The target is the C-type lysozyme inhibitor domain-containing protein from Thiolapillus brandeum.

Target sequence: MIRKGLPILALAALMGGCSAMPPARQIHYRCDNDYPLRVELDGQQARIHLHDRTLVLPRRPDMKGERYVSDDRQQLFLRKGDQAVLAVSAGHGILRCTEVP

Starting nanobody, numbered sequentially along the chain: QVQLVESGGGVVQPGRSLRLSCAASGSTSSIKVMGWYRQAPGKQRELVASIDIDLELLNYADSVKGRFTISRDNSKNTMYLQMNSLKPEDTAVYYCYAILGDGNPFKKTEEKKYWGQGTQVTVSS

The two are predicted to dock like this:
Amino acid sequence: MIRKGLPILALAALMGGCSAMPPARQIHYRCDNDYPLRVELDGQQARIHLHDRTLVLPRRPDMKGERYVSDDRQQLFLRKGDQAVLAVSAGHGILRCTEVP
Amino acid sequence: QVQLVESGGGVVQPGRSLRLSCAASGSTSSIKVMGWYRQAPGKQRELVASIDIDLELLNYADSVKGRFTISRDNSKNTMYLQMNSLKPEDTAVYYCYAILGDGNPFKKTEEKKYWGQGTQVTVSS
Repeated sequence: MIRKGLPILALAALMGGCSAMPPARQIHYRCDNDYPLRVELDGQQARIHLHDRTLVLPRRPDMKGERYVSDDRQQLFLRKGDQAVLAVSAGHGILRCTEVP
Repeated sequence: QVQLVESGGGVVQPGRSLRLSCAASGSTSSIKVMGWYRQAPGKQRELVASIDIDLELLNYADSVKGRFTISRDNSKNTMYLQMNSLKPEDTAVYYCYAILGDGNPFKKTEEKKYWGQGTQVTVSS
């Protein structure tokens, strides 16, 4: 009974009953120069999908909106209502964005 | 209208440290960005570091990352540049600057830039 492969069935049932949960929210923005931006928010961090990479920024409390910032404070995603700003590299400009349906 | 006064420049040996200060007065509640530029003889003025106050965002030139740290004391309207591991190529006049804005980070507004008089930093043996 105990050594007859029943553990494989129990393991399969657990694995078969669970799948990875998707991120909580997906939001699309149109930014300066019509740059498209796709962002995933899970309450703890923002995943920001750029054409060449994905940024993962932890959430920080902010009185003026939802603020997501790198530990070195050089990368930022800030949103309030349908507006957002993104800074991805030191010395580069701020990208201003508006949510799209 | 903002006035900016730098202090802390001087002559130091390579590998040593300096701390620059910039005190702001006037319409300081309208300051959106504070930072430092530098200009070496025969070169163009270049950004060293800045703070966007509303976004709490830091910027550093690649040449100073890991060696320089910018910080701000809100209660005193004073900005600092801690310069560690100084090199001869850091020799320049360092200028404090400020940009005023309307406090809305989501809106691009006219930005008027204000400059201090500059403070000399010389790194030589």

All structures and binding changes here come from computational prediction, not from laboratory measurement.

Round 1 tries L55I/L58K in the nanobody's CDR2, which is likely a major setback. In the starting design, our first reference, L55 rests against target L76 and I94 and hydrogen-bonds through backbone to target R67. Binder L58 lies along target R73, sharing a backbone hydrogen bond. The variant has no reliable placement, perhaps because the new lysine repels R73.

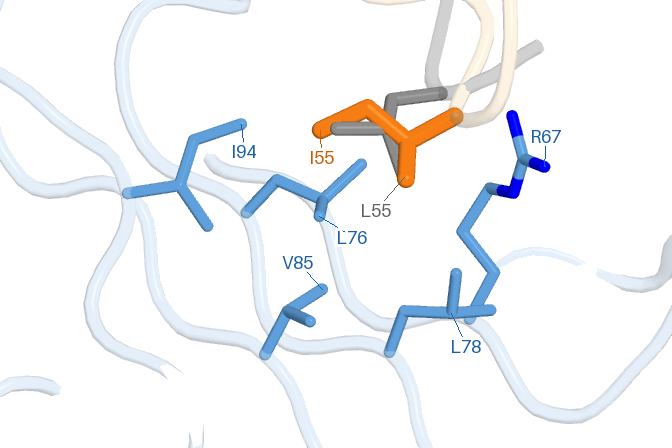
L55I near target R67, L76 and I94, with the old side chain gray, the new one orange and target residues blue. Dashes in these pictures mark polar contacts in a single prediction; the text follows the consensus of the predictions, so the two can differ.

In round 2, the L55I/L57I variant's predicted grip is about as tight as before. I55 keeps the leucine's contacts, while position 57, also in CDR2, shifts from target Q74 and Q75 to R73, Q74 and L76. The reference stands. Since I55 is tolerated here, suspicion for round 1 falls on L58K.

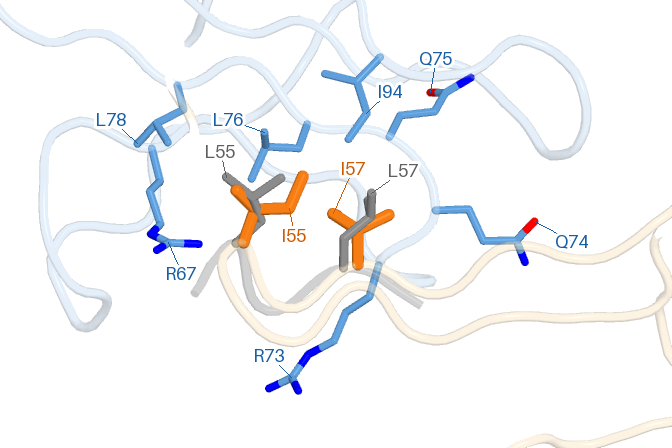
L55I/L57I near target R67, R73, Q74 and L76.

If round 3's K32D/F106V is introduced, binding is expected to weaken sharply. Binder K32, in CDR1, sits near the like charge of target R96, so an acid looks attractive. But F106, in CDR3, spreads across target L78, R79, K80, Q83, A84 and V85. Valine probably cannot cover that patch, and with no dependable complex we cannot judge K32D separately.

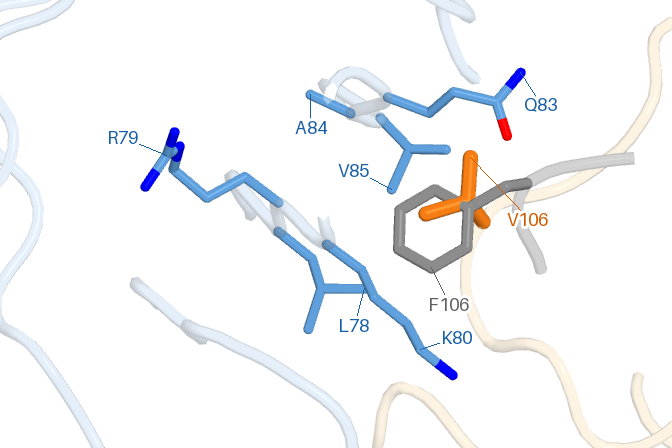
F106V near target L78, K80 and V85.

Predicted binding, given L57G/F106H in round 4, drops steeply. Glycine removes the side chain that meets target Q74 and Q75, and histidine puts a smaller, polar ring on the phenylalanine's patch. Either could explain why the variant finds no convincing position.

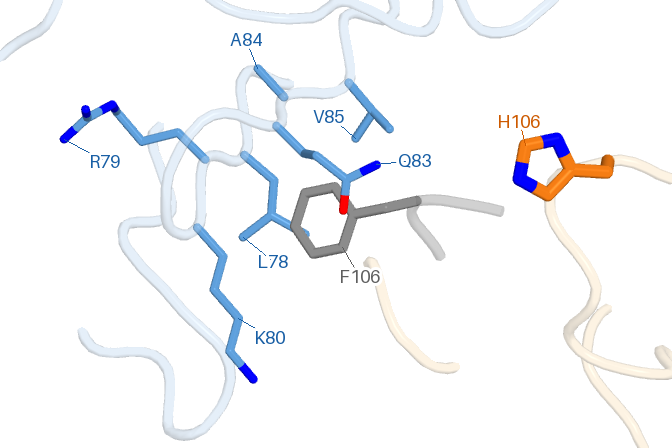
F106H near target L78, K80 and V85, with the variant laid onto the earlier design's pose.

Round 5's P105V/T109P, in CDR3, is likely an improvement and becomes the reference. V105 only grazes target L78, V85 and R96, as the proline did, and P109 newly brushes R96. Binder K107 gains a backbone hydrogen bond to R96, though that also appeared in round 2 without benefit. The contacts explain little; P109 may stiffen the loop in a useful shape.

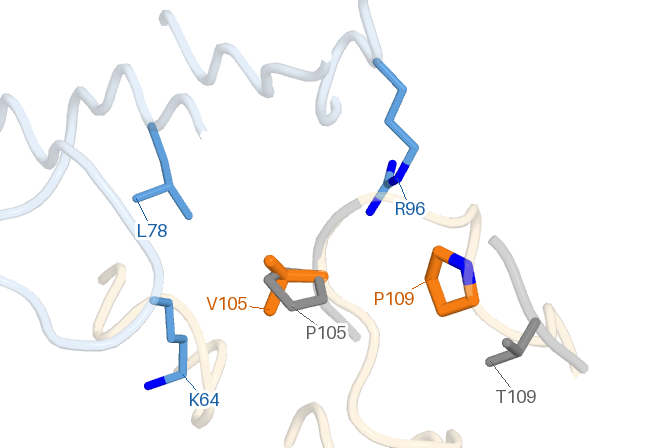
P105V/T109P near target L78 and R96.

In round 6, the D52A/N59Y variant's modelled grip is looser than before. Within CDR2, A52 loses the aspartate's faint contact with target I94, and Y59 meets target A90 just as asparagine did. Binder E56 also loses a salt bridge to target R67, and L57 leaves target A87, suggesting a shifted loop.

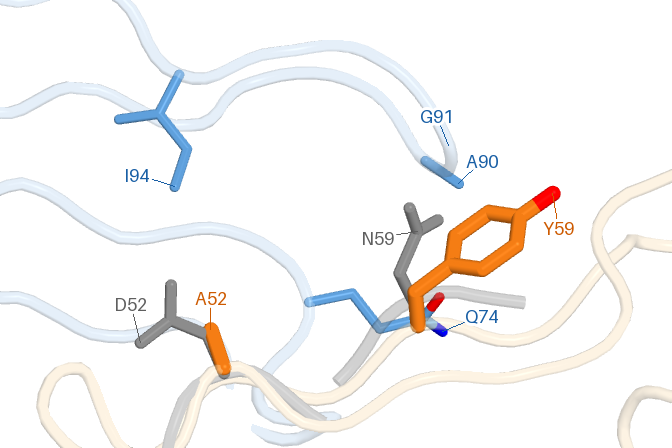
D52A/N59Y near target A90 and I94.

If L55V/F106L is introduced in round 7, binding is predicted to weaken greatly. No trustworthy complex emerges. Both side chains stay hydrophobic but shrink, one at target L76 and the other at the patch around L78 and V85, so shape probably matters as well as greasiness.

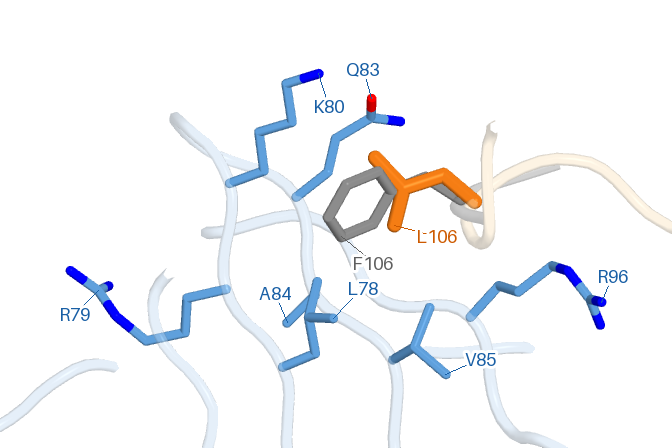
F106L near target L78, K80 and V85.

Computed binding, given L57W/V105P in round 8, rises, and this becomes the reference. Binder L57 had been touching target Q74, Q75, A87 and I94. Tryptophan covers Q74, A87, V88, S89, G93 and I94 and hydrogen-bonds to the Q74 backbone, so both its broad ring and its NH seem useful. Binder N59 gains a hydrogen bond to target S89, and L55 reaches V85 and I94, although E56 loses its bonds to R67 and R73's backbone. The restored P105 settles against target L78, hinting that valine was not the key to round 5.

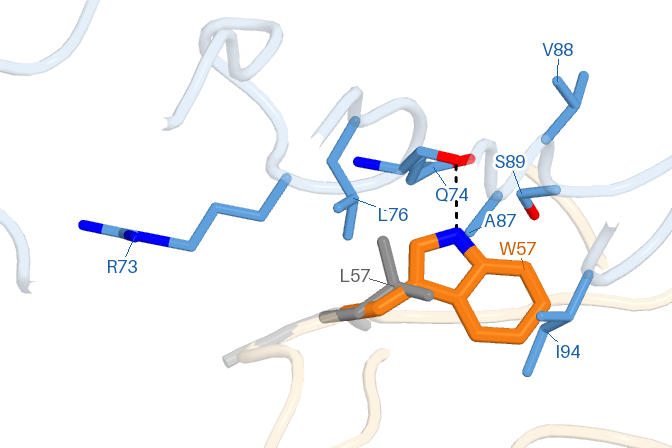
L57W near target Q74, A87, V88, S89 and I94.

Round 9's L55T/F106Y is likely a severe setback. Threonine brings a hydroxyl to the nonpolar target residues L76, V85 and I94, and tyrosine adds one to the ring lying across L78 and V85. Burying unpaired polar groups is costly, which may be why the binding position becomes uncertain.

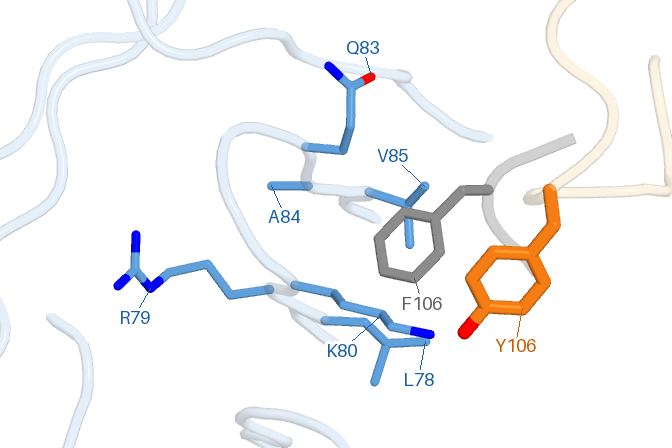
F106Y near target L78, K80 and V85.

In round 10, the D52G/L58D variant's predicted grip is far looser. We might expect aspartate to pair with target R73, but D58 keeps no lasting contact, losing even the backbone hydrogen bond. G52 loses the light touch on target I94, and binder D54 loses a backbone hydrogen bond to R67. Leucine's nonpolar contact with R73 may be what holds this stretch in place, though glycine could also loosen the loop.

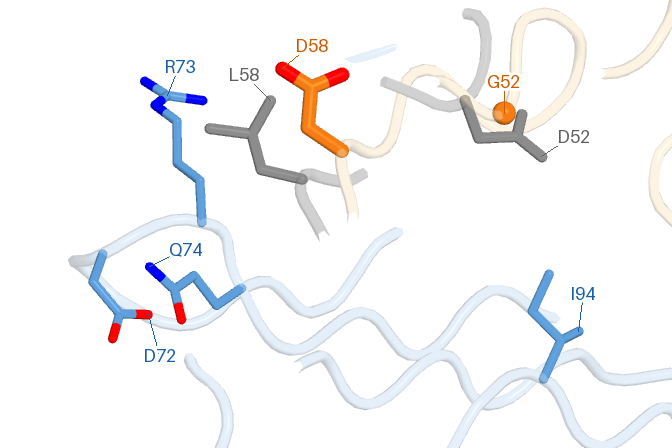
D52G/L58D near target R73 and I94.

If round 11's L55W/F106M is introduced, binding is expected to fall a long way. The model cannot place this variant with confidence. Tryptophan may crowd target L76, V85 and I94, while flexible methionine lacks the flat face that F106 offers its patch.

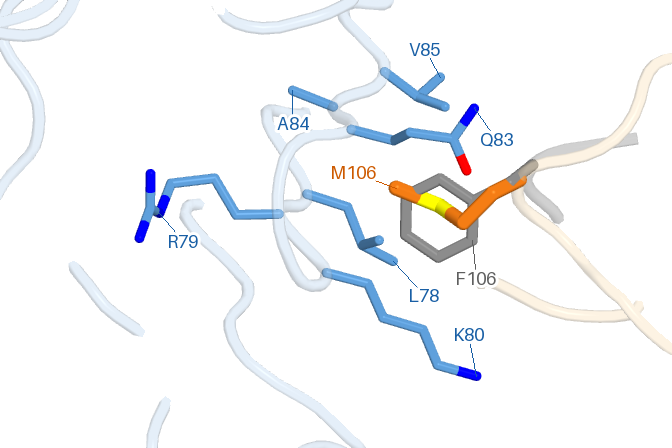
F106M near target L78, K80 and V85.

Modelled binding, given L55F/P105L in round 12, drops heavily, again without a credible complex. F106 is untouched this time. The ring at 55 may be too bulky beside target L76 and V85, or leucine may fit poorly where P105 meets target L78.

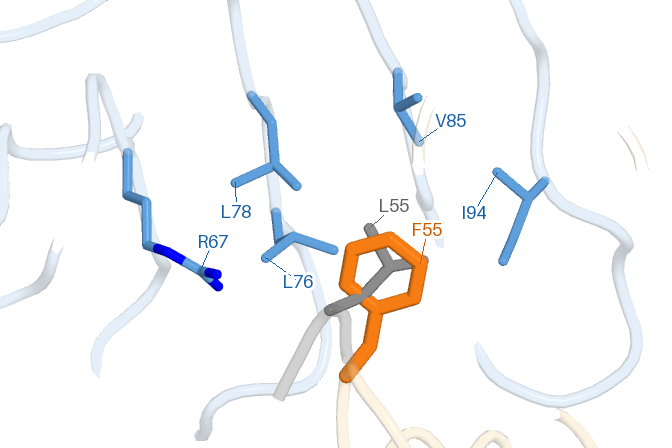
L55F near target L76, V85 and I94.

Round 13's E56D/K108E is likely an improvement, and we carry it forward as the reference. Binder E56 had been touching target M63 and forming a salt bridge with R73. The shorter aspartate bridges both R67 and R73 and adds a backbone hydrogen bond to R67, while binder D54 gives up its own. E108, in CDR3, only skims target R96, as lysine did, but the charge reversal may ease repulsion. Either mutation could contribute.

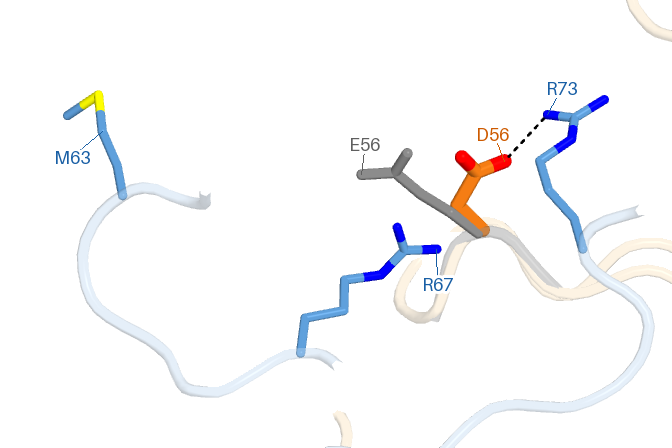
E56D near target M63, R67 and R73.

In round 14, the W57F/P109D variant's computed grip is much looser. Phenylalanine keeps most of the tryptophan's nonpolar contacts but cannot make its hydrogen bonds to the backbone of target Q74 and A87. Binder D56 also loses its bonds to R67. D109 does form a salt bridge with target R96, so a new ion pair is no guarantee of progress.

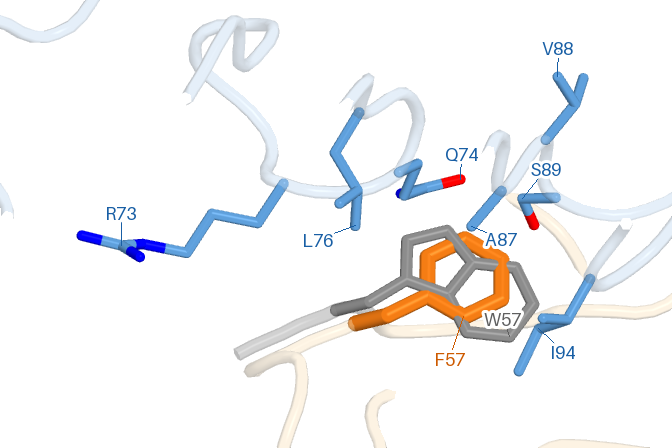
W57F near target Q74, A87, V88 and I94.

If L55N/L58R is introduced in round 15, binding is predicted to weaken drastically. Asparagine puts a polar amide against target L76 and V85, and arginine puts a positive charge beside target R73. Both are plausible reasons why no reliable arrangement is found.

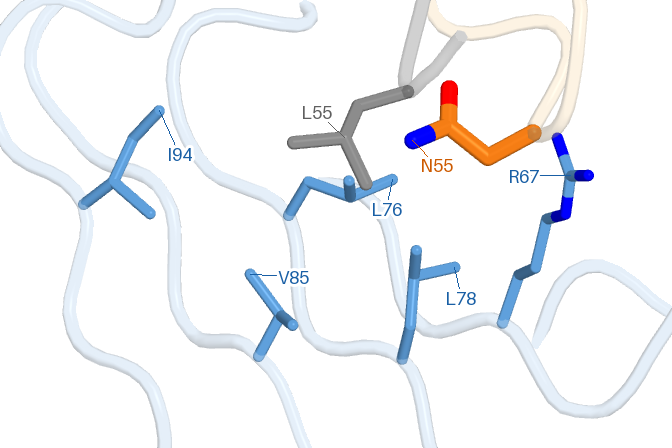
L55N near target R67, L76 and V85.

Predicted binding, given D52N/E108K in round 16, drops sharply, and the complex becomes uncertain. The old residues only brush target I94 and R96 respectively, so direct contacts do not explain this. Both mutations make the binder more positive against an arginine-rich surface, and D52 may also support the shape of CDR2.

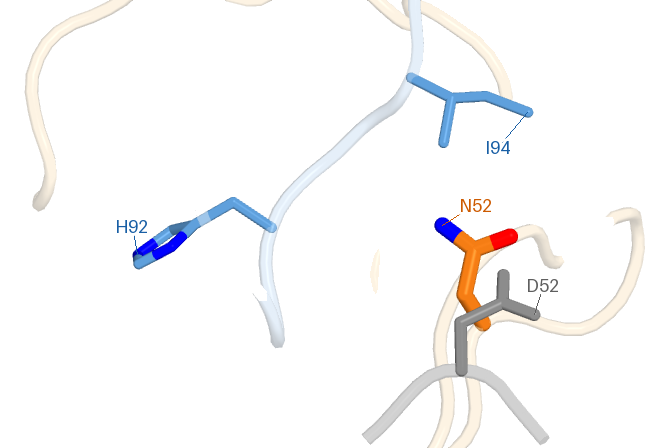
D52N near target H92 and I94.

Round 17's L55V/P109T is likely a large setback. V55 keeps the backbone hydrogen bond to target R67 and the contact with L76, but trades V85 for L78. T109 drifts from target R96, and binder D56 loses its bonds to R67. A shorter side chain at 55, a less rigid CDR3, or both may be responsible.

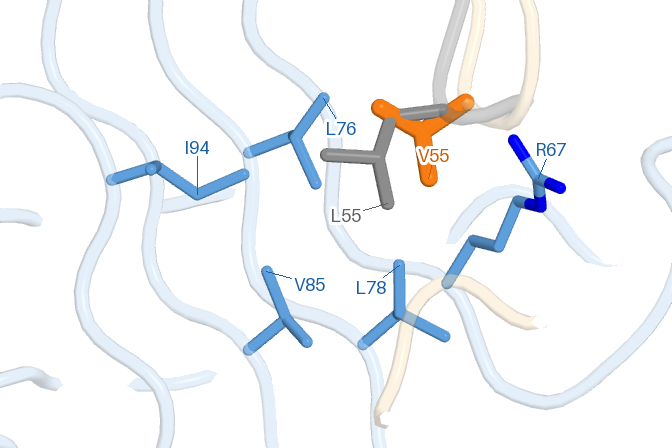
L55V near target R67, L76, L78 and V85.

In round 18, the W57L/E108P variant's predicted grip is far looser. L57 reaches only target Q74, Q75 and A87, without the tryptophan's hydrogen bonds. Binder N59 loses its bonds to target S89 and A90, and framework Y60 leaves Q74, suggesting that tryptophan supports its neighbors. P108 lies closer against target R96 but gives up the negative charge.

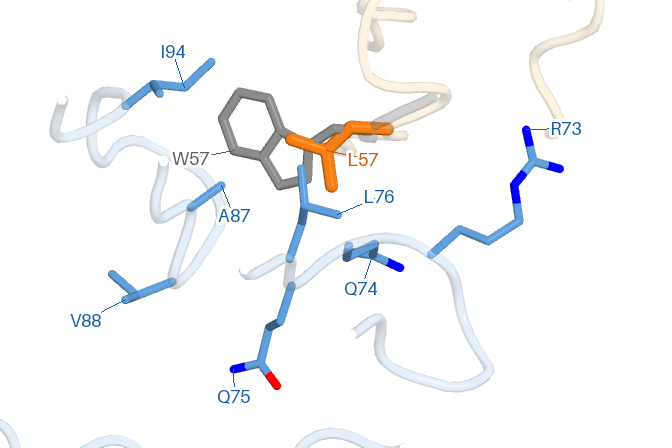
W57L near target Q74, Q75 and A87.

If round 19's W57F/N59T is introduced, binding is expected to weaken considerably. F57 again lacks the hydrogen bonds to target Q74 and A87, and loses G93. T59 merely brushes target S89, where asparagine hydrogen-bonded to it and to the A90 backbone. Aromatic bulk alone seems insufficient here.

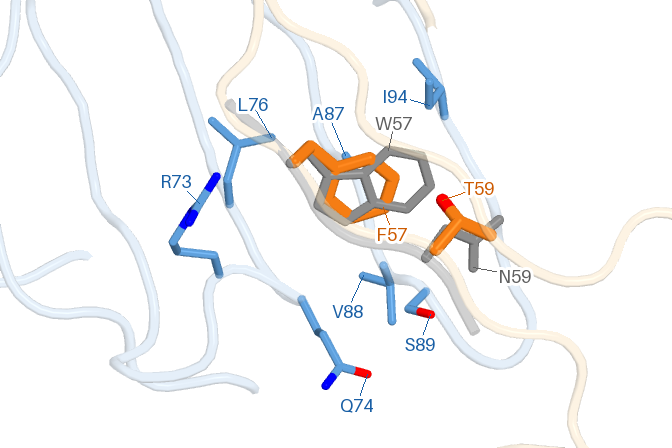
W57F/N59T near target Q74, A87 and S89.

The best design is the reference from round 13, carrying E56D/L57W/K108E/T109P. Its interface is confidently modelled, and it is predicted to bind far better than the start.

Final sequence: QVQLVESGGGVVQPGRSLRLSCAASGSTSSIKVMGWYRQAPGKQRELVASIDIDLDWLNYADSVKGRFTISRDNSKNTMYLQMNSLKPEDTAVYYCYAILGDGNPFKEPEEKKYWGQGTQVTVSS

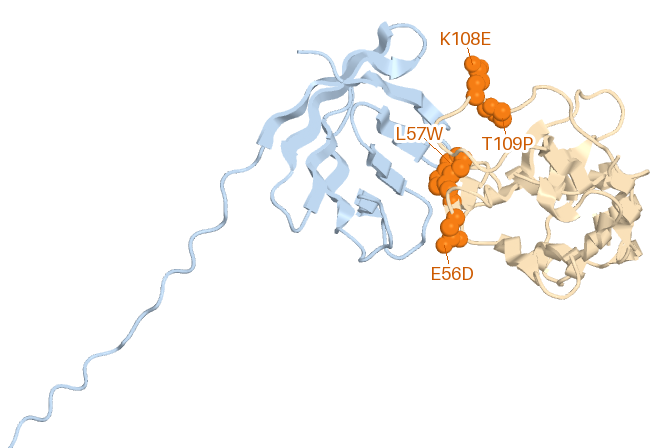
The final complex, with the target pale blue, the binder pale orange and side chains that differ from the start as orange spheres.

Because mutations came in pairs, what this target wants from each position is an inference. In CDR2, the predictions favor leucine at 55 against target L76 and V85, with isoleucine tolerated once, and aspartate at 56 bridging R67 and R73. They favor tryptophan at 57 to cover the surface around A87 and donate a hydrogen bond, leucine at 58 along R73, and asparagine at 59 for S89 and A90, with D52 left in place.

In CDR3, they favor phenylalanine at 106 across the patch around target L78 and V85, proline at 105 and 109, and glutamate at 108 near R96. They argue against smaller, polar or aromatic residues at 55, either charge at 58, any tested replacement for F106, and added positive charge facing the target's arginines.